# Substitutions in a minibinder against a Chthonomonas kinase

The target surface covered by the binder runs along a helix and onto the strand and loops beside it, with leucine, phenylalanine, valine and proline side chains bordered by polar and charged ones. It belongs to a predicted P-loop-containing kinase from Chthonomonas, possibly a single domain of that protein. All structures and outcomes here are computed predictions, plausible but not verified by measurement.

Target sequence: MNDRQTQLHLVVISGISGSGKTTALHGFEDSGYFTVDNLPPALLPNLAAFCLENGFAKVAVVIDARIHEAIGSFEPYVQLLRDQGHSVKVLFLDTEDHVLIARFKESRRPHPFYHPLAYPHIQSIEEAIQAERALLEDVRAMADRVVDTTTLTPTALRRQLQDMWGDVETAGLQIVVLSFGYKYGIPVDADLVFDVRFLCNPHYVPELQTHDGRDDVVKQFVFSDPRAKPLLEKMEALIDYTLPEYEAEGKAYLTIAIGCTGGKHRSVVLAEALAEHLRGRGAHVAVRHRDLPEPPDGKEA

Starting sequence of the 72-residue helical binder: RRERRRSRREQRRYGREVFDALSFLFYFHYENGGKMSLEDLEEAIKEYARRNGISDEALEKAMDMFEAWRRR

This is the structural model for those sequences.
């Protein structure tokens, strides 16, 4: 079966054992999410495919800590799903040790790492907690949100998560502002194309030839053209007017392409400025510079 | 072929059963170093499914998905 559902909103729940992951999962279930507990990370692509096939657009999953050796590959699976256009958010639940110790001492369920046959070197609940923290350190570092559950009752945690993720209707339209060079062809998936080749060309300024439009010196040059600011303002106004109409139609993606000759200077400057404007209005916007190499540190504004 | 449409509650239960079974297959395969014969895997998952109330339909889907995963 091939339907028109092509993207998911996926929340990946991780966290220290005893921090409330099952409670959080139940909170997402109450908010209409399809939920899976204790999923091996390698199965995230399979879960996504299954959910698309079966019409589950909102998904929450708890990652199984017992296969944490495979978690070293957790980030690639999250990135793979993001590259496919899915909204993937990683939520990490954390709790102070003294609370965890008390919870496990009162619980009939042992800590997963407190198992003498499997982990003979771990001889206490305290040691089990520390071993798990060490194992999950990289997952915590990559999380989009860390929630401290030390002082939260199960009811308070579920309410807090419902307040943060209870309504995902605002995650519908995904906007990409794409810069490109006409000499490499117009992007075939663009919904709107803006030609900015009439602006003063930094290419003919020797000091700027080794820079690109992400650099402040190039931005200053492009905006020194008295036509650049009025052009940007008219683009902003047009898009501000049309966005609610695209959303009302139920459009999932909008690609706004801005092109100059080489795709390195003018289009890059204006794409970043337009994206900043749209983000300031609350839109979900990614910026892509098709004809530039990725920045060395991988960060994107 | 297209069977009758499941209710939303039935779809949720089906999906949970599929991923319960699939996670078991992944765990069992991984912990045994990827050396299990198909027959041993089938025997193990059938017993697991029986003990955990996993429907035959969900088990069949999980096995199909696991086989597809193994081929990657």
């Amino acid at each position: 079966m091939n339907d028109r559902q092509t993207q998911l909103h996926l929340v990946v729940i991780s966290g220290i054992s005893g921090s409330g992951k099952t409670t959080a999962l139940h909170g997402f279930e109450d908010s209409g999410y399809f939920t899976v507990d204790n999923l091996p990370p390698a199965l995230l692509p399979n879960l996504a495919a299954f959910c698309l096939e079966n019409g589950f657009a909102k998904v929450a999953v708890v990652i199984d800590a017992r296969i944490h050796e495979a978690i070293g590959s957790f980030e690639p699976y999250v990135q793979l799903l993001r590259d496919q256009g899915h909204s993937v958010k990683v939520l990490f639940l954390d709790t102070e040790d003294h609370v965890l110790i008390a919870r496990f001492k009162e619980s009939r369920r042992p800590h997963p790492f407190y198992h003498p046959l499997a982990y003979p070197h771990i001889q206490s609940i305290e040691e089990a907690i520390q071993a798990e923290r060490a194992l999950l350190e990289d997952v915590r570092a990559m999380a989009d949100r860390v929630v401290d559950t030390t002082t939260l009752t199960p009811t308070a945690l579920r309410r807090q998560l419902q307040d943060m993720w209870g309504d995902v209707e605002t995650a519908g339209l995904q906007i990409v502002v794409l810069s490109f060079g006409y000499k490499y062809g117009i992007p075939v998936d663009a919904d709107l194309v803006f030609d900015v080749r009439f602006l003063c060309n930094p290419h003919y300024v020797p000091e700027l030839q080794t820079h690109d439009g992400r650099d402040d010196v190039v931005k200053q040059f492009v905006f020194s053209d008295p036509r650049a600011k009025p052009l940007l303002e008219k683009m902003e106004a047009l898009i501000d007017y049309t966005l609610p109409e695209y959303e009302a139609e139920g459009k999932a993606y909008l690609t706004i392409a801005i092109g100059c000759t080489g795709g390195k200077h003018r289009s890059v400057v204006l794409a970043e400025a337009l994206a900043e404007h749209l983000r300031g209005r609350g839109a979900h916007v990614a910026v892509r510079h098709r004809d530039l190499p990725e920045p060395p540190d991988g960060k994107e504004a | 072929r297209r069977e009758r449409r499941r209710s939303r509650r039935e779809q949720r239960r089906y999906g949970r059963e599929v991923f319960d079974a699939l996670s078991f297959l992944f765990y069992f395969h991984y912990e045994n170093g990827g050396k299990m014969s198909l027959e041993d895997l089938e025997e193990a998952i059938k017993e697991y499914a029986r003990r955990n109330g996993i429907s035959d339909e969900a088990l069949e889907k999980a096995m199909d998905m696991f086989e597809a995963w193994r081929r990657r």

Each step places one or more substitutions in the running best and is compared with it.

## The strand and the adjoining hydrophobic surface

The binder with R16L and K61E is predicted to underperform the starting design by a wide margin. Binder Arg16 and Lys61 form salt bridges with target Glu29 and Glu53, respectively. Leu16 instead rests against target Phe34, while Glu61 only grazes target Phe50. Losing both charge pairs probably outweighs the new hydrophobic contact, and neither substitution is kept.

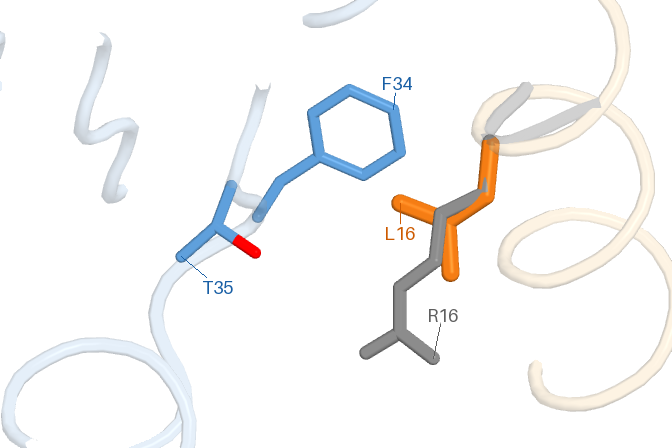
R16L near target Phe34 and Thr35, with the old binder laid onto the new pose, the old side chain gray, the new one orange and target residues blue. Each close-up shows one of several predicted models, with close polar atoms joined by dashes; the text follows the consensus of the predictions, so the two can differ.

Summary for F19M with Y27D: a predicted improvement. Binder Phe19 lies against target Val36, Leu39, Asn46, Leu47 and Phe50; Met19 gives up Leu39 and Asn46 and reaches Phe34. Binder Asp27 brushes target Asn38, where tyrosine had no stable partner. The binder shifts, gaining contacts near its C-terminus and losing those of its Leu22 and Ser23. Flexible methionine may settle more easily than a rigid ring, but either substitution could be responsible. Both are carried forward.

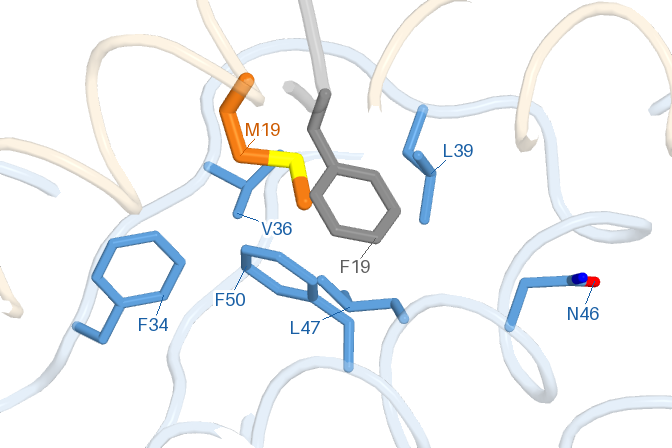
F19M among target Phe34, Val36, Leu39, Asn46, Leu47 and Phe50.

It seems that R4K, R16K and S23I, placed together in the running best, are favorable to predicted binding. In the shifted pose, binder Arg16 only skims target Glu29 and Phe34. Lys16 forms a salt bridge with the former, lies along the latter and hydrogen-bonds to target Thr35, including its backbone. Binder Ile23 covers target Leu39 and Pro40, whereas serine scarcely reached Asn38, and binder Leu22 regains target Leu43. Binder position 4 has no lasting contact either way, so the gain plausibly comes from the other two. All three are kept.

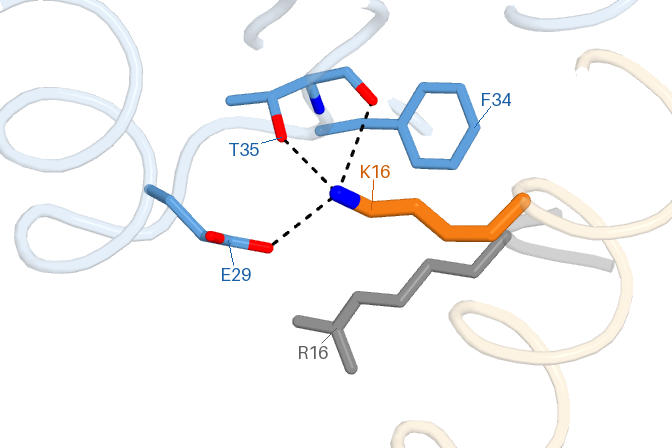
R16K beside target Glu29, Phe34 and Thr35.

## The contact face of the binder's first helix

The binder with G15R, Y30S and W69M falls far below the running best in the prediction, and is discarded. It cannot be placed reliably on the target, so only the old contacts offer clues. Binder Gly15 sits close to target Phe34, Phe50 and Phe56, where arginine may not fit. Binder Tyr30, against target His68 and Glu69, and binder Trp69, against target Leu43, lose their rings at the same time.

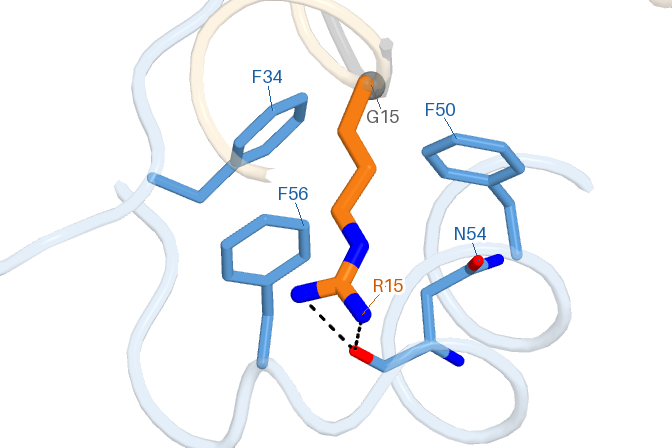
G15R with target Phe34, Phe50, Asn54 and Phe56.

Summary for G15E, L22N and K61P: a large predicted setback. Again no dependable pose emerges, and nothing is kept. Each substitution has a possible cost. Glutamate brings bulk and charge toward the target phenylalanines, and asparagine replaces a hydrophobic partner of target Leu43. Proline removes the salt bridge to target Glu53 and may distort the binder's third helix.

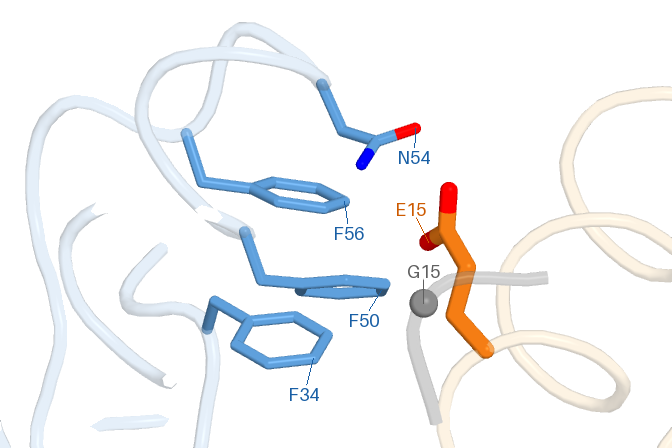
G15E with target Phe34, Phe50, Asn54 and Phe56.

The combination of Q11R, R12H and K16W appears strongly unfavorable to modelled binding. In the running best, binder Gln11 hydrogen-bonds to target Asn54, binder Arg12 to the backbone of target Gly32 and Tyr33, and binder Lys16 engages target Glu29 and Thr35. Disrupting this polar network could explain why the variant has no well-defined placement. The running best stands.

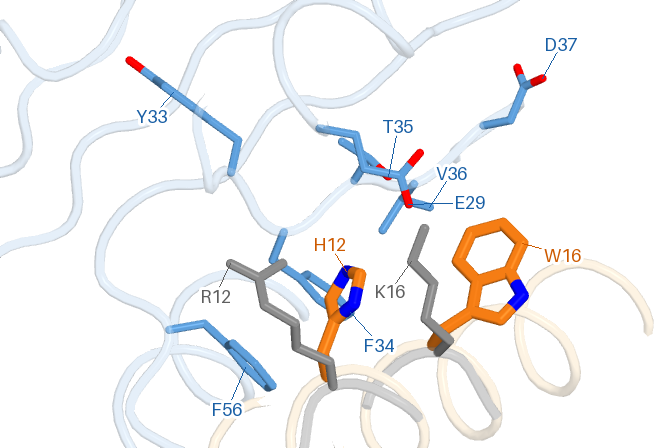
K16W and R12H near target Glu29, Tyr33 through Asp37, and Phe56.

## Around target Phe50 and Pro40

The binder with V18A and I45V is predicted to roughly match the running best, and is not adopted. Binder Ala18 still meets target Phe50, as valine does, suggesting that a methyl group suffices there. Position 45, in the binder's second helix, has no persistent target contact with either side chain.

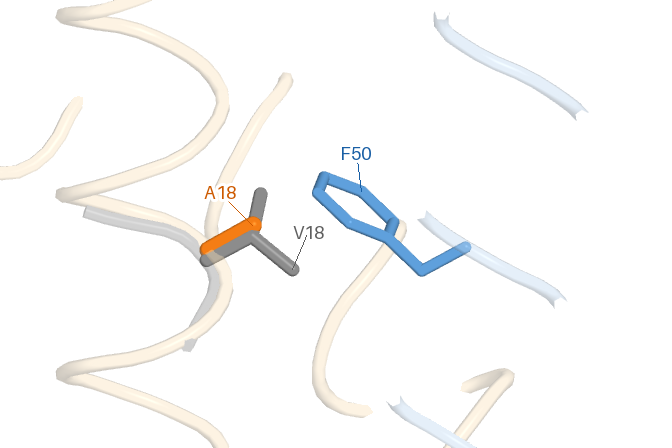
V18A beside target Phe50.

Summary for V18I alone: a large predicted setback. Binder Ile18 also touches target Phe50, but binder Tyr14 and Lys61 both lose their contact with that ring. The extra carbon probably crowds a site shared by several side chains, so valine stays.

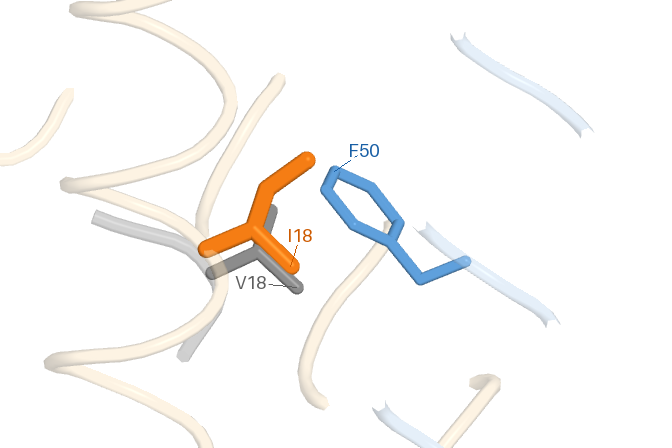
V18I beside target Phe50.

It seems that I23F, placed in the running best, is highly unfavorable to predicted binding. Binder Phe23 lies against target Asp37 and Asn38, leaving the Leu39 and Pro40 surface that isoleucine covers. Among other losses is the salt bridge that binder Asp27 now makes with target Arg66 in the running best. The ring is probably too large for the hydrophobic patch and ends up beside polar groups. Isoleucine is retained.

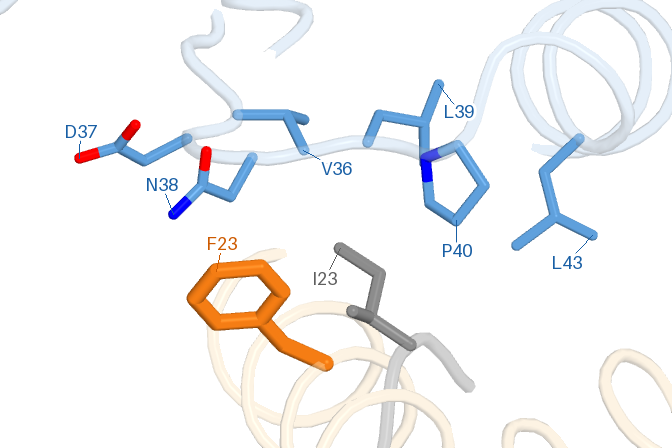
I23F with target Val36 through Pro40, and Leu43.

The binder with V18I and Y30A is expected to underperform the running best, and is set aside. Binder Tyr14 and Lys61 again lose their hold on target Phe50, and binder Ala30 lacks the tyrosine's contacts with target His68 and Glu69. The decline is nevertheless milder than with V18I alone, which the contacts do not explain.

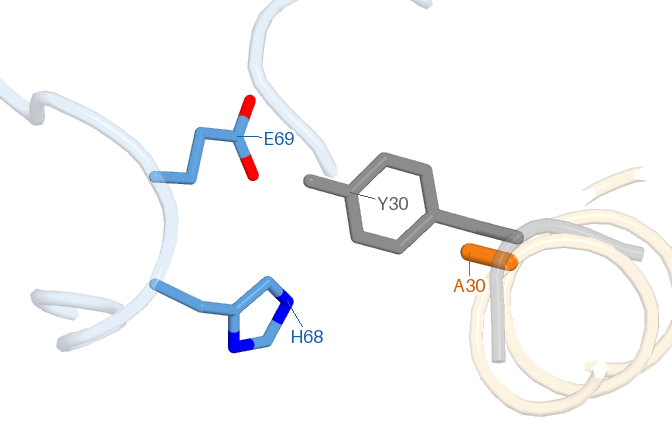
Y30A near target His68 and Glu69.

## The contact face of the binder's third helix

Summary for W69Y: a predicted improvement. Binder Trp69 rests on target Leu43, while Tyr69 covers both Leu43 and Ala42. Binder Arg72 gains a hydrogen bond to the backbone of target Ala42, although binder Tyr30 slips off target His68. The smaller ring may let the end of the binder sit closer to the target helix. Tyr69 joins the running best.

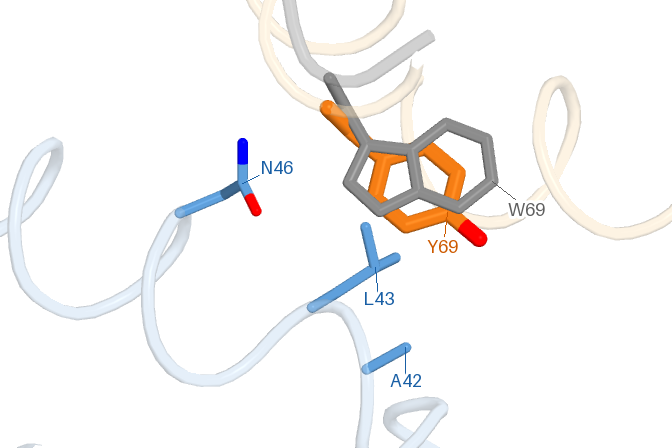
W69Y with target Ala42, Leu43 and Asn46.

Together, R5N, V18A and M65I seem inconsequential for predicted binding, and are not carried forward. Binder Ile65 contacts target Asn46 and Phe50, as methionine does, and binder Ala18 stays on that same ring, now joined by binder Met19. Binder position 5 has no regular partner before or after. These nonpolar exchanges apparently preserve the cover over target Phe50.

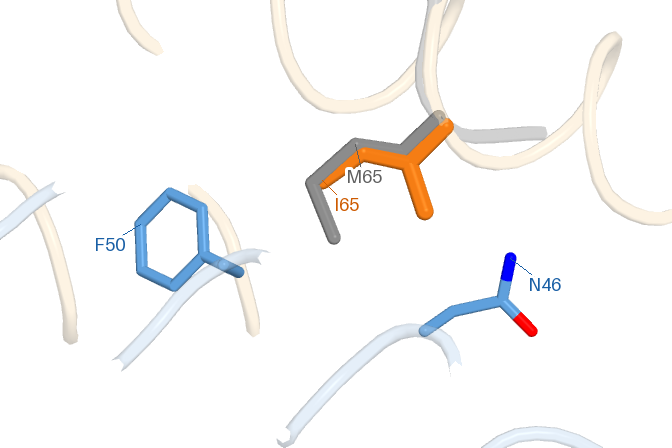
M65I beside target Asn46 and Phe50.

## Around target Leu43 and Glu69

The binder with L22R and F26Y is predicted to underperform the running best severely, and is dropped. Its position on the target is uncertain. In the running best, binder Leu22 contacts target Leu43, and binder Phe26 spans target Pro40 and Leu43. Burying a charged arginine there would probably be costly, though this step alone cannot separate the two substitutions.

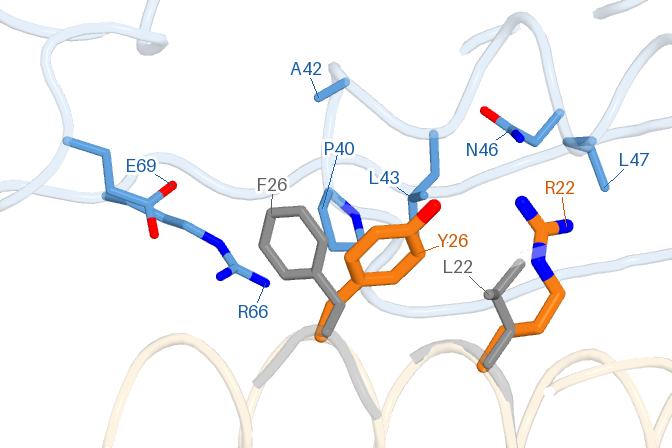
F26Y and L22R, with the variant laid onto the earlier design's pose, near target Pro40, Leu43, Asn46, Leu47 and Glu69.

Summary for V18A, F26Y and Y30Q: a neutral change in the prediction. Binder Tyr26 keeps the ring contacts with target Pro40 and Leu43 and adds a hydrogen bond to target Glu69. Binder Gln30 just reaches that glutamate, replacing a tyrosine that no longer has a steady partner, and binder Ala18 remains on target Phe50. Binder Met65 loses target Asn46. The running best is unchanged.

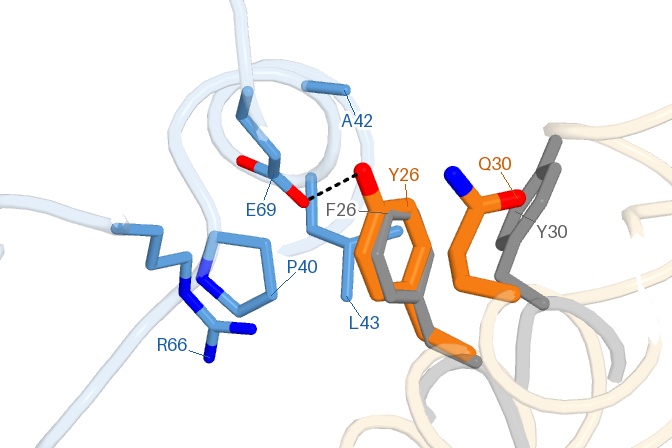
F26Y and Y30Q with target Pro40, Ala42, Leu43, Arg66 and Glu69.

It seems that R5N, R8P and F26Y make little difference to modelled binding, and they are not kept. Binder positions 5 and 8 engage the target in neither form. Binder Tyr26 again hydrogen-bonds to target Glu69, perhaps gaining little because water competes for both groups. Since tyrosine is tolerated in two combinations, L22R is the likelier cause of the earlier loss with F26Y.

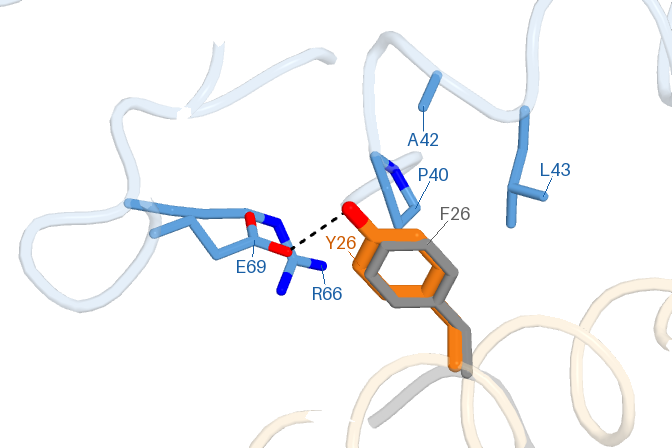
F26Y with target Pro40, Ala42, Leu43, Arg66 and Glu69.

## The interface as a whole

The best design overall carries R4K, R16K, F19M, S23I, Y27D and W69Y. It is predicted to bind far better than the start, with a confidently modelled interface.

Final sequence: RREKRRSRREQRRYGKEVMDALIFLFDFHYENGGKMSLEDLEEAIKEYARRNGISDEALEKAMDMFEAYRRR

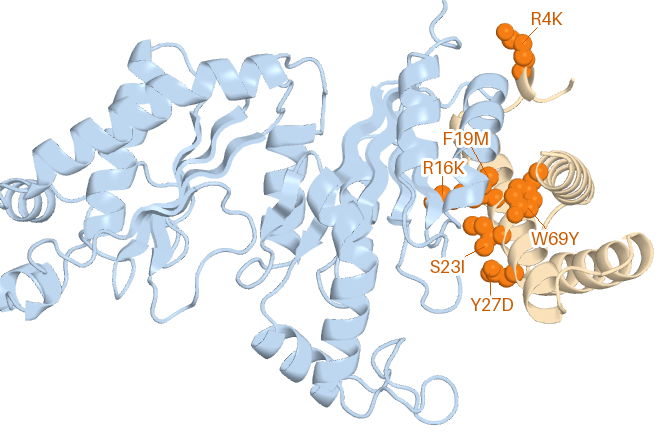
The final complex, with the target pale blue, the binder pale orange and side chains that differ from the start as orange spheres.

The predictions favor closely fitted hydrophobic side chains at the center of the interface. Binder Met19 meets target Phe34, Val36 and Leu47, while binder Leu22, Ile23, Phe26 and Tyr69 cover the patch formed by target Leu39, Pro40, Ala42 and Leu43. Binder Tyr14, Val18, Lys61 and Met65 share target Phe50. Size matters within the binder: position 18 accepts valine or alanine, 23 prefers isoleucine to phenylalanine, and 69 prefers tyrosine to tryptophan. Position 26 tolerates phenylalanine or tyrosine, and 65 methionine or isoleucine.

At the rim, the favored design pairs binder Lys16, Asp27 and Lys61 with target Glu29, Arg66 and Glu53, respectively, and binder Arg72 adds hydrogen bonds to the target helix. Combined substitutions suggest, without isolating any one cause, keeping both lysines, leaving binder Gly15 small and avoiding polar or charged residues at binder position 22. The clearest predicted penalties come from excess bulk, so a binder should avoid isoleucine at 18 and phenylalanine at 23.